The target is a bacterial ABM domain-containing protein, with the sequence: MNTPAKPLALIAVLKASPGNESALKEALLALVEPTRSEPGNIEYTLFEVRDEHGTFYMRECFKDQAALDAHVATPHYQQFAAASGEWFAEAPRLIFLDQVSN

The starting binder is a nanobody, numbered sequentially along its chain rather than by an antibody scheme: QVQLVESGGGSVQAGGSLRLSCAASGYTDRLQYVGWFRQAPGKEREGVAALRRSDGSTYYADSVKGRFTVSLDNAKNTVYLQMNSLKPEDTALYYCAAIWYEIDGPLGSRYFLYWGQGTQVTVSA

Modelled complex:
Amino acid sequence: MNTPAKPLALIAVLKASPGNESALKEALLALVEPTRSEPGNIEYTLFEVRDEHGTFYMRECFKDQAALDAHVATPHYQQFAAASGEWFAEAPRLIFLDQVSN
Amino acid sequence: QVQLVESGGGSVQAGGSLRLSCAASGYTDRLQYVGWFRQAPGKEREGVAALRRSDGSTYYADSVKGRFTVSLDNAKNTVYLQMNSLKPEDTALYYCAAIWYEIDGPLGSRYFLYWGQGTQVTVSA
């Protein structure tokens, strides 16, 4: 067995523009099961911020860079990305993380 | 899908200039950062220049400040890298990259999701 590539952990922070909170939530929920079915996905979990309606965090982990590239190439990601201008006033934030605990 | 295609690479003598182009297609009006990265043989890919689309902010590696200029033509969906006063140390495969998210490290290659295939720049002494 080769030494595994380090997993890519990331959090996406997605805030709906006013009036698009439910549409964004539905679109993000629709990504969850298809993404979890990708061979390289380790985690894909959607959260809504308790005190900030319409603000979501997607906690994500992929096996390596190739797995993330494959995710970006999927139809489900492409459909979401192509429609994203309908839900956001500003670009969502993507935060890449280094795992420091086991 | 976003696709990025680089062009404009070639060979020049030290002190010369080149202009790289990166044609973007797909849902390009949502791209937030566009940038240029390079990889020399045996080295890791490093950030060269990036541009934040929403406010036009530019970011440069210290090694290229004052010599390279990144720009974006929104009407043509094309990112440029003007490279002046080229040095042999600038020899590398140059990649265009983009992302539609806000990111904290616009010169960090791991933060970008869309990549071109690269164009070679060779600077001889």

All structures and outcomes below are predictions from a structural model, plausible but never verified by measurement.

## Candidate 1: E102D

Against this target, the E102D variant is predicted to be a worse binder than the starting design, which serves as the baseline. In the binder's CDR3, Glu102 forms backbone-to-backbone hydrogen bonds with the target's Pro92 and Leu94 and rests against its Arg93. With aspartate, the model finds no reliable binding arrangement. The charge is unchanged, so length may matter: a shorter side chain holds its carboxylate nearer the backbone and could disturb the pairing. Glu102 stays.

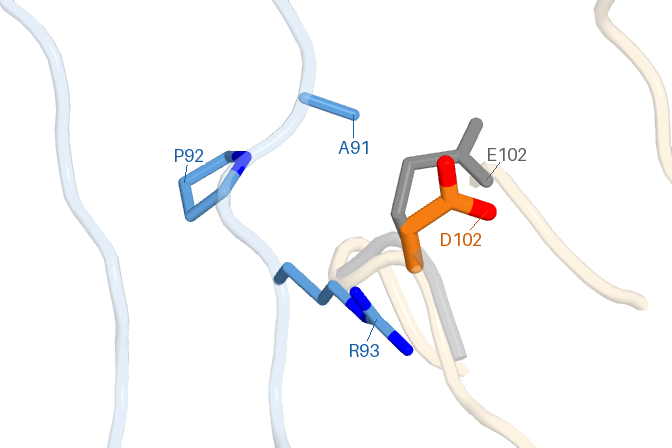
E102D beside the target's Ala91, Pro92 and Arg93, with the old side chain in gray, the new one in orange and target residues in blue. These views use one predicted model apiece and draw its polar contacts as dashes; a bond that most other predictions lack is treated as absent in the text.

## Candidate 2: Y101Q

It seems from the model that the Y101Q variant binds about as strongly as the baseline. Tyr101, in CDR3, lies against the target's Pro92, Arg93 and Leu94. Glutamine keeps the Pro92 and Leu94 contacts, gives up Arg93 and adds a hydrogen bond to the target's Tyr77. The new polar interaction may offset the lost ring packing. The substitution is not carried forward.

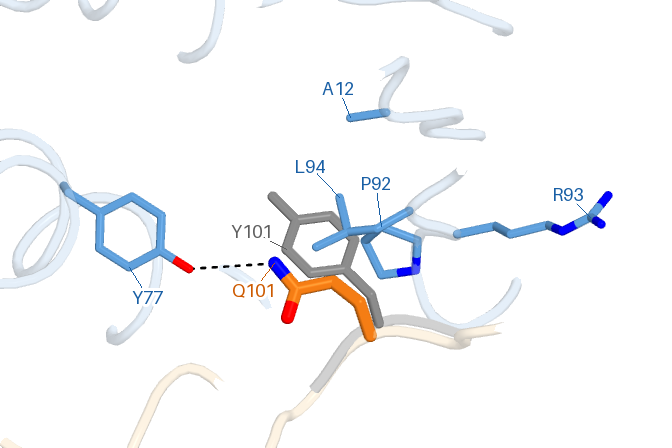
Y101Q with the target's Tyr77, Pro92, Arg93 and Leu94.

## Candidate 3: R30W and Y111G

The predicted outcome of R30W with Y111G is a large loss of binding. In the baseline, Arg30 of CDR1 hydrogen-bonds to the backbone of the target's Ala82 and touches Ser84 and Gly85, while Tyr111 of CDR3 rests on the target's Phe96. The variant cannot be placed on the target with confidence. Tryptophan replaces a flexible, charged donor with a rigid ring, and glycine removes a side chain entirely, but this pair cannot show which matters. Both are dropped.

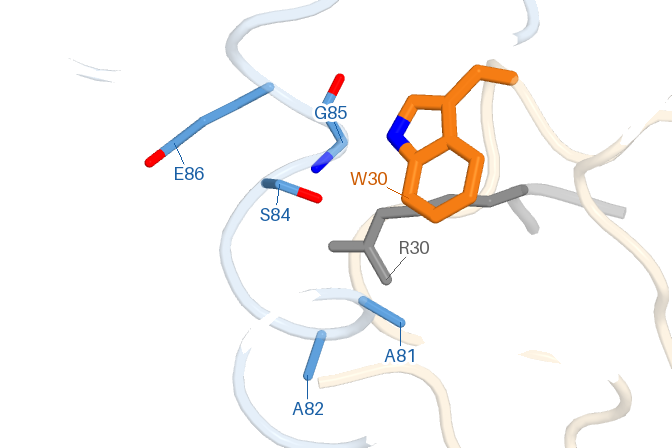
R30W near the target's Ala82, Ser84 and Gly85.

## Candidate 4: Y111G

With Y111G alone, the modelled complex seems far more loosely bound than the baseline. Again no dependable pose emerges, so this substitution is enough to account for the previous result, and the effect of R30W remains unknown. Glycine has no side chain to lay against the target's Phe96, and it also makes the backbone more flexible. Either change could unsettle CDR3. The baseline is unchanged.

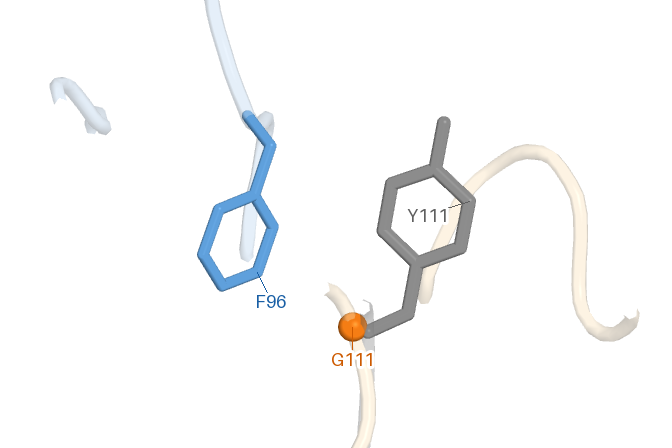
Y111G beside the target's Phe96.

## Candidate 5: I103N

I103N is expected to leave the binder holding the target much less tightly. Ile103, in CDR3, only grazes the target's Leu94, yet the asparagine variant has no convincing docked position. So light a contact does not explain the result. One possibility is that the branched, nonpolar side chain supports the loop next to Glu102 in a way a polar amide cannot. Ile103 is kept.

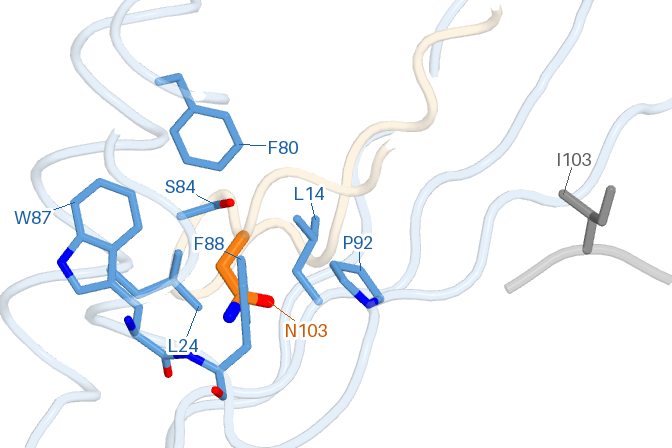
I103N laid onto the earlier design's pose, with target residues including Phe80, Phe88 and Pro92.

## Candidate 6: Y101F

In the presence of Y101F, predicted binding appears enhanced. Phenylalanine meets the same target residues as tyrosine did, Pro92, Arg93 and Leu94, and elsewhere the binder's Gln1 gains a hydrogen bond to the target's Gln78. The only chemical difference is the missing hydroxyl. A plausible reading is that the ring supplies the packing, while the hydroxyl pays a price for leaving water without finding a good partner. The Y101F variant becomes the baseline.

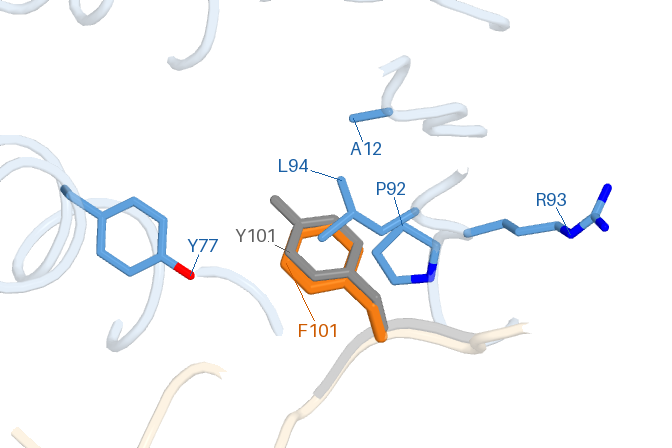
Y101F with the target's Tyr77, Pro92, Arg93 and Leu94.

## Candidate 7: R30Y and E102A

The variant with R30Y and E102A is predicted to be a far worse binder than the baseline. Before the change, Arg30 touches the target's Gly85, and Glu102 pairs with the backbone of Pro92 and Leu94 while leaning on Arg93. Afterwards, the model settles on no reliable complex. Alanine can still make backbone hydrogen bonds but offers Arg93 little surface and no opposite charge. Tyrosine at 30 may also contribute, and neither substitution is adopted.

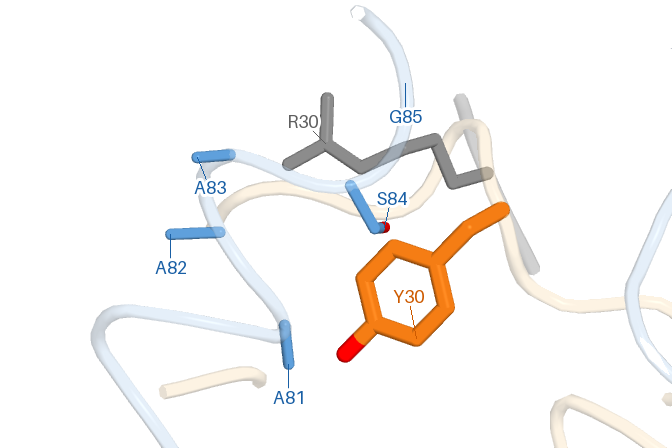
R30Y laid onto the earlier design's pose, near the target's Ala82, Ser84 and Gly85.

## Candidate 8: Y114I

The model suggests that the Y114I variant binds much less strongly than the baseline. Tyr114, at the end of CDR3, sits against Val72 in a target helix. Isoleucine only brushes that residue, and the hydrogen bond between the binder's Gln1 and the target's Gln78 disappears. Nonpolar character is apparently not enough here, perhaps because a short, branched side chain lacks the reach of the ring. Tyr114 remains.

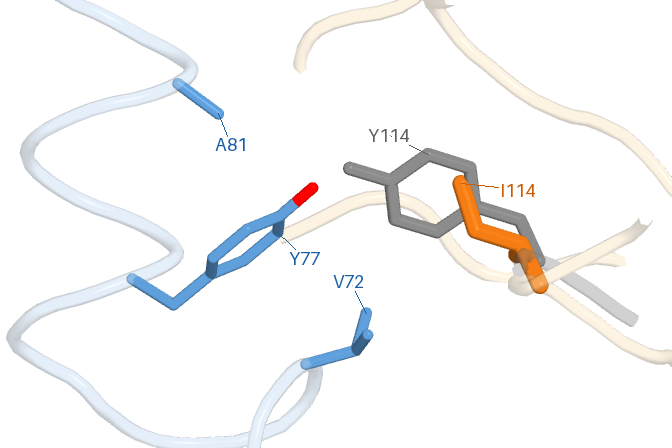
Y114I with the target's Val72, Tyr77 and Ala81.

## Candidate 9: Y27V

The computed outcome of Y27V is a loss of binding. Tyr27, in CDR1, covers Ala81 and Ala82 on the target's helical surface. Valine reaches only Ala82, and Gln1 again loses its hydrogen bond to the target's Gln78. Alanines protrude very little, so the binder probably needs a broad side chain to cover them both. The baseline keeps its tyrosine.

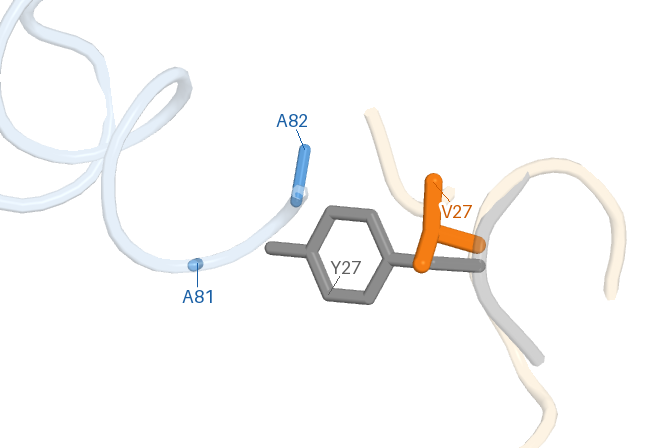
Y27V beside the target's Ala81 and Ala82.

## Candidate 10: D104P

With D104P, the predicted complex seems far more loosely bound. Asp104, in CDR3, forms a salt bridge with the target's Arg93, whereas the proline variant yields no trustworthy pose. Proline removes the negative charge and also restricts the backbone close to the paired segment at Glu102. The loss could come from charge, loop shape or both. The substitution is discarded.

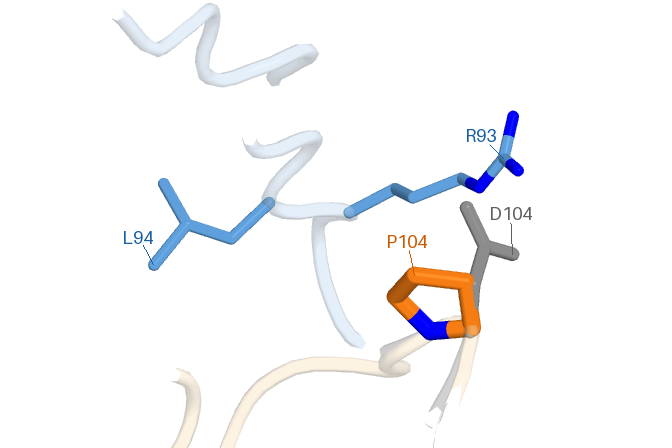
D104P laid onto the earlier design's pose, beside the target's Arg93 and Leu94.

## Candidate 11: Y27I and L113Q

Together, Y27I and L113Q probably leave the binder less tightly attached, according to the model. Isoleucine at 27 only skims the target's Ala82, where tyrosine covered Ala81 as well. In CDR3, Leu113 lies against the target's Leu68 and Val72. Glutamine keeps Val72 but leaves Leu68, and instead touches and hydrogen-bonds to the target's Tyr77.

Elsewhere, the binder's Trp100 loses its own hydrogen bond to Tyr77, Phe101 loses contact with Arg93, and Gln1 parts from Gln78. The new hydrogen bond thus looks like an exchange of partners accompanied by poorer packing. The loss cannot be assigned to either substitution, and neither is kept.

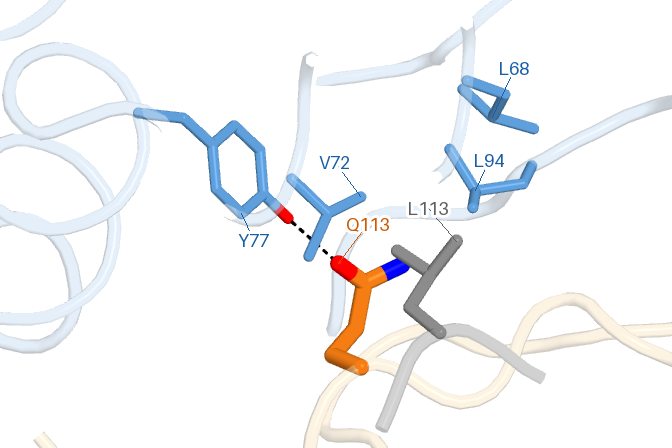
L113Q with the target's Leu68, Val72, Tyr77 and Leu94.

## Candidate 12: I99T

In the presence of I99T, modelled binding appears greatly diminished. Ile99, in CDR3, has only a marginal contact with the target's Leu94, and threonine has no lasting target contact. The binder's Arg110 comes to rest on Phe96, but Phe101 loses Arg93 and Gln1 loses its hydrogen bond to Gln78. These scattered shifts suggest that Ile99 helps position the loop, a job that a smaller, more polar residue may do poorly. Ile99 stays.

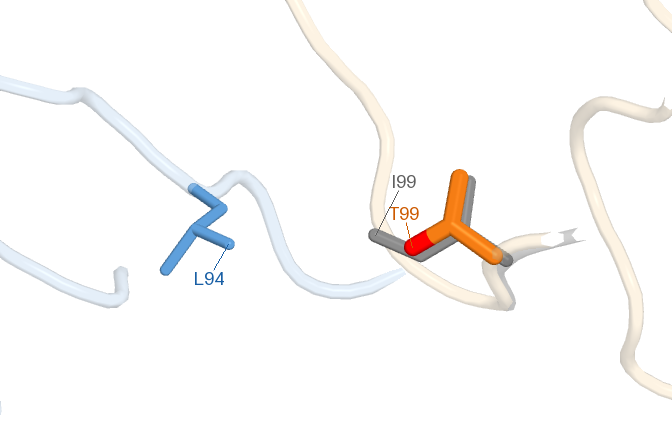
I99T near the target's Leu94.

## Candidate 13: G108I

The G108I variant is predicted to be a better binder than the baseline. Neither glycine nor isoleucine at this CDR3 position keeps steady contact with the target, so the contacts do not explain the gain. Isoleucine may narrow the loop's range of shapes or pack within the nanobody, though this is conjecture. G108I joins Y101F in the baseline.

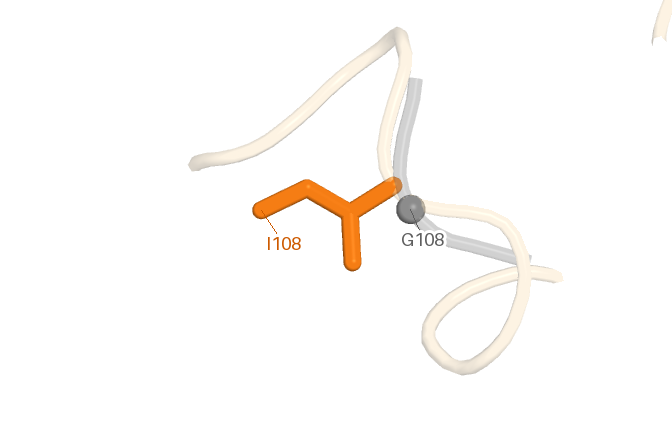
G108I, with no target residue close enough to be drawn.

## Candidate 14: E102K

It seems that the E102K variant, as modelled, binds less strongly than the baseline. Lysine preserves the backbone pairing with the target's Pro92 and Leu94 and the contact with Arg93, while adding a salt bridge to Glu90 and a contact with Ala91. The binder's Arg30 gains a hydrogen bond to the backbone of the target's Ala81, and Trp100 loses touch with Ser84.

The added contacts do not pay off, possibly because a positive charge beside Arg93 costs more than an exposed salt bridge returns. Given that aspartate also fares worse, both length and charge may count here. Glu102 is retained.

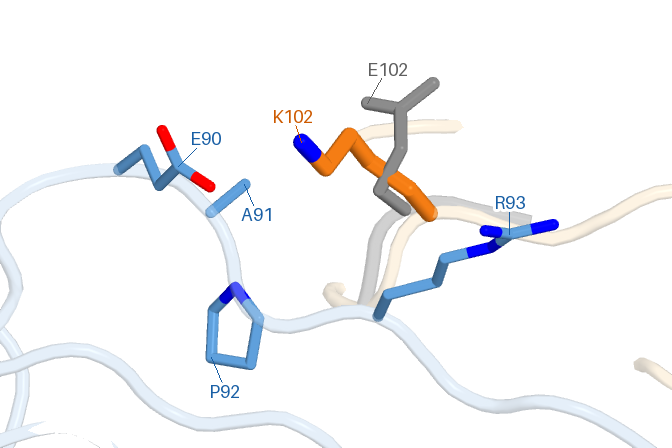
E102K with the target's Glu90, Ala91, Pro92 and Arg93.

## Candidate 15: L113P

The expected outcome of L113P is a large loss of binding. Leu113 fits against the target's nonpolar Leu68 and Val72, and with proline the model offers no credible arrangement of the two proteins. Proline has less reach than leucine, lacks a backbone NH and may bend the end of CDR3, so the cause could be shape as much as packing. The baseline stands.

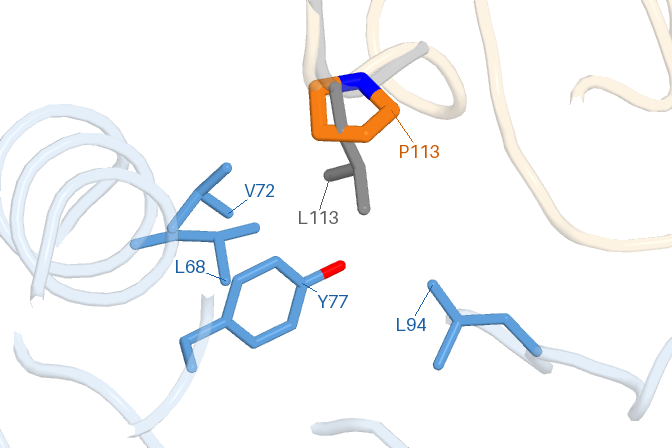
L113P laid onto the earlier design's pose, with the target's Leu68, Val72, Tyr77 and Leu94.

## Candidate 16: F101D and D104Y

With F101D and D104Y, the computed complex seems much more loosely bound. The baseline sets Phe101 against the target's Pro92, Arg93 and Leu94 and pairs Asp104 with Arg93, but the variant's position is uncertain. Aspartate at 101 would bring a charge to a largely nonpolar patch, and tyrosine at 104 cannot form the salt bridge. Either could be responsible, and both are dropped.

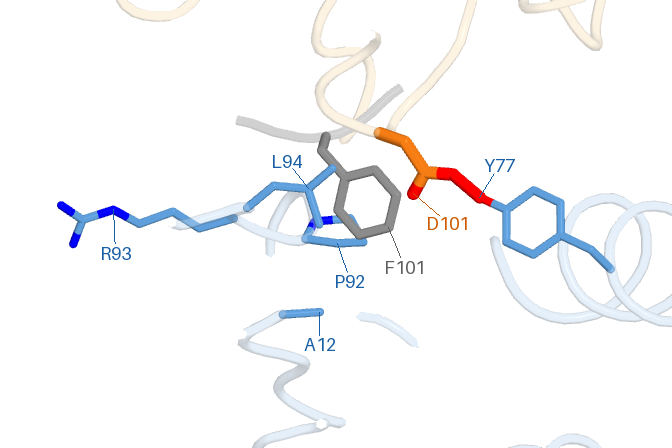
F101D with the target's Tyr77, Pro92, Arg93 and Leu94.

## Candidate 17: R110T and Y111E

R110T with Y111E is predicted to leave the binder holding the target more tightly. At position 110 in CDR3, threonine grazes the target's Phe96 just as arginine did. At 111, glutamate takes over tyrosine's contact with Phe96, presumably through the nonpolar part of its side chain. Set beside Y111G, this suggests that position 111 needs a side chain but can do without a ring.

The unchanged contacts do not account for the gain. The pair makes the loop more negative, which may help, but neither substitution can be credited alone. Both enter the baseline.

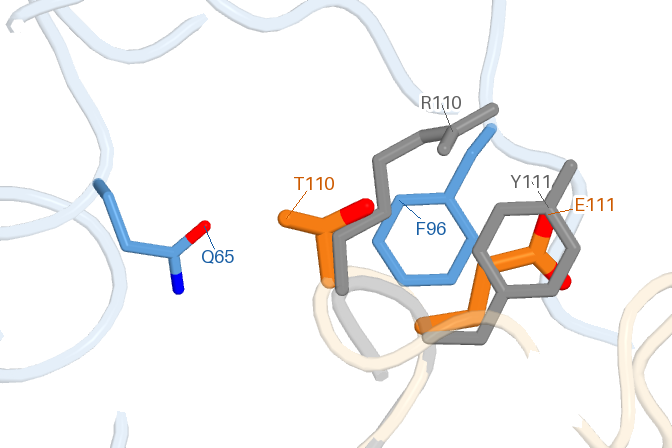
R110T and Y111E with the target's Gln65 and Phe96.

## Candidate 18: F101M and T110H

In the presence of F101M and T110H, predicted binding appears diminished. Methionine at 101 keeps the target's Pro92 and Leu94 but loses Arg93, while histidine at 110 makes fuller contact with Phe96 than threonine did. The binder's Arg30 gains contact with the target's Ser84, and Tyr114 loses a hydrogen bond to Tyr77. A flexible chain may fill the site at 101 less well than a flat ring, although the histidine could equally be the cause. Neither is carried forward.

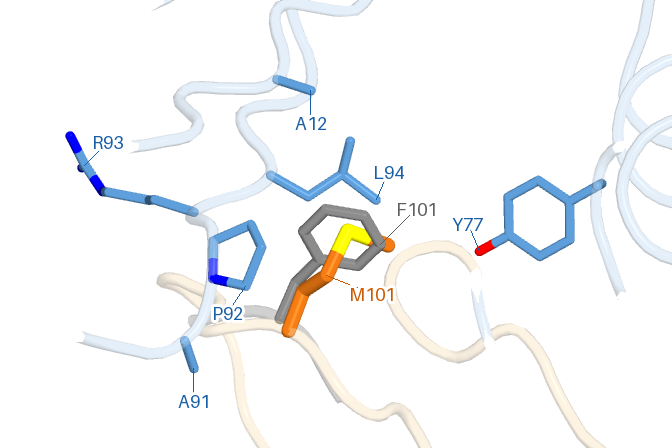
F101M with the target's Tyr77, Pro92, Arg93 and Leu94.

## Candidate 19: V34L

The V34L variant is predicted to be about as good a binder as the baseline. Position 34, in CDR1, has no persistent target contact with either valine or leucine. A slightly larger nonpolar side chain is apparently tolerated without benefit, and Val34 stays.

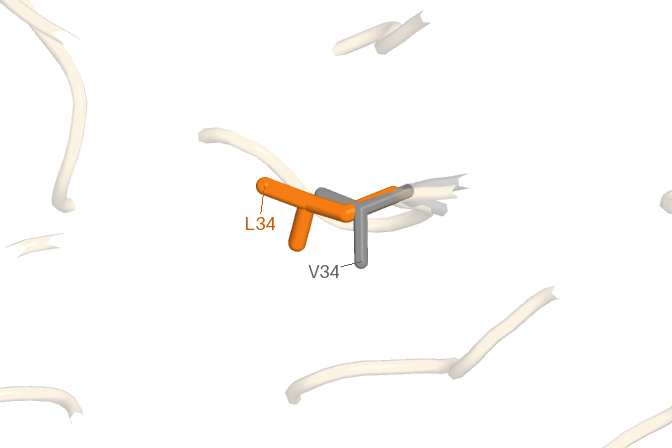
V34L, with no target residue near enough to be shown.

## The design and its interface

The best design is candidate 17, which carries Y101F, G108I, R110T and Y111E. It is predicted to bind far better than the starting design, and its interface is modelled with confidence.

Its sequence is: QVQLVESGGGSVQAGGSLRLSCAASGYTDRLQYVGWFRQAPGKEREGVAALRRSDGSTYYADSVKGRFTVSLDNAKNTVYLQMNSLKPEDTALYYCAAIWFEIDGPLISTEFLYWGQGTQVTVSA

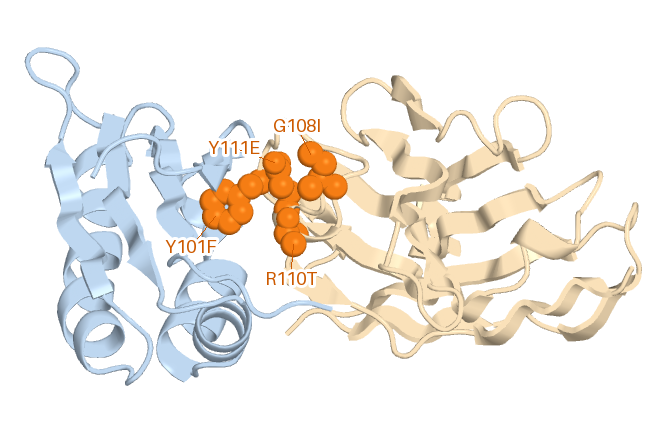
The whole final complex, with the target in pale blue, the binder in pale orange and the side chains that differ from the start as orange spheres.

The predictions favor a CDR3 that spans the target's helices and the strand holding Arg93, Leu94 and Phe96. The binder's Trp100 sits centrally, hydrogen-bonding to Tyr77 and contacting Phe80, Ala81, Ser84, Phe88 and Pro92, although no candidate tests it. Along the strand, the preferred residues are phenylalanine at 101, glutamate at 102 with its backbone paired to Pro92 and Leu94, and aspartate at 104 opposite Arg93. Against Phe96, glutamate at 111 works in combination with threonine at 110.

On the helices, the predictions favor leucine at 113 against Leu68 and Val72, tyrosine at 114 reaching Val72 and Tyr77, and tyrosine at 27 across Ala81 and Ala82. Arg30 supplies hydrogen bonds to Ala82 and Ser84 but is never varied alone. Isoleucine is favored at 99, 103 and 108 despite little or no target contact, perhaps because it supports the loop.

They argue against proline at 104 or 113, glycine at 111, polar replacements at 99 or 103, smaller branched residues at 27 or 114, and shortening or reversing the charge of Glu102. An extra hydrogen bond or salt bridge is not by itself a sign of stronger predicted binding to this target.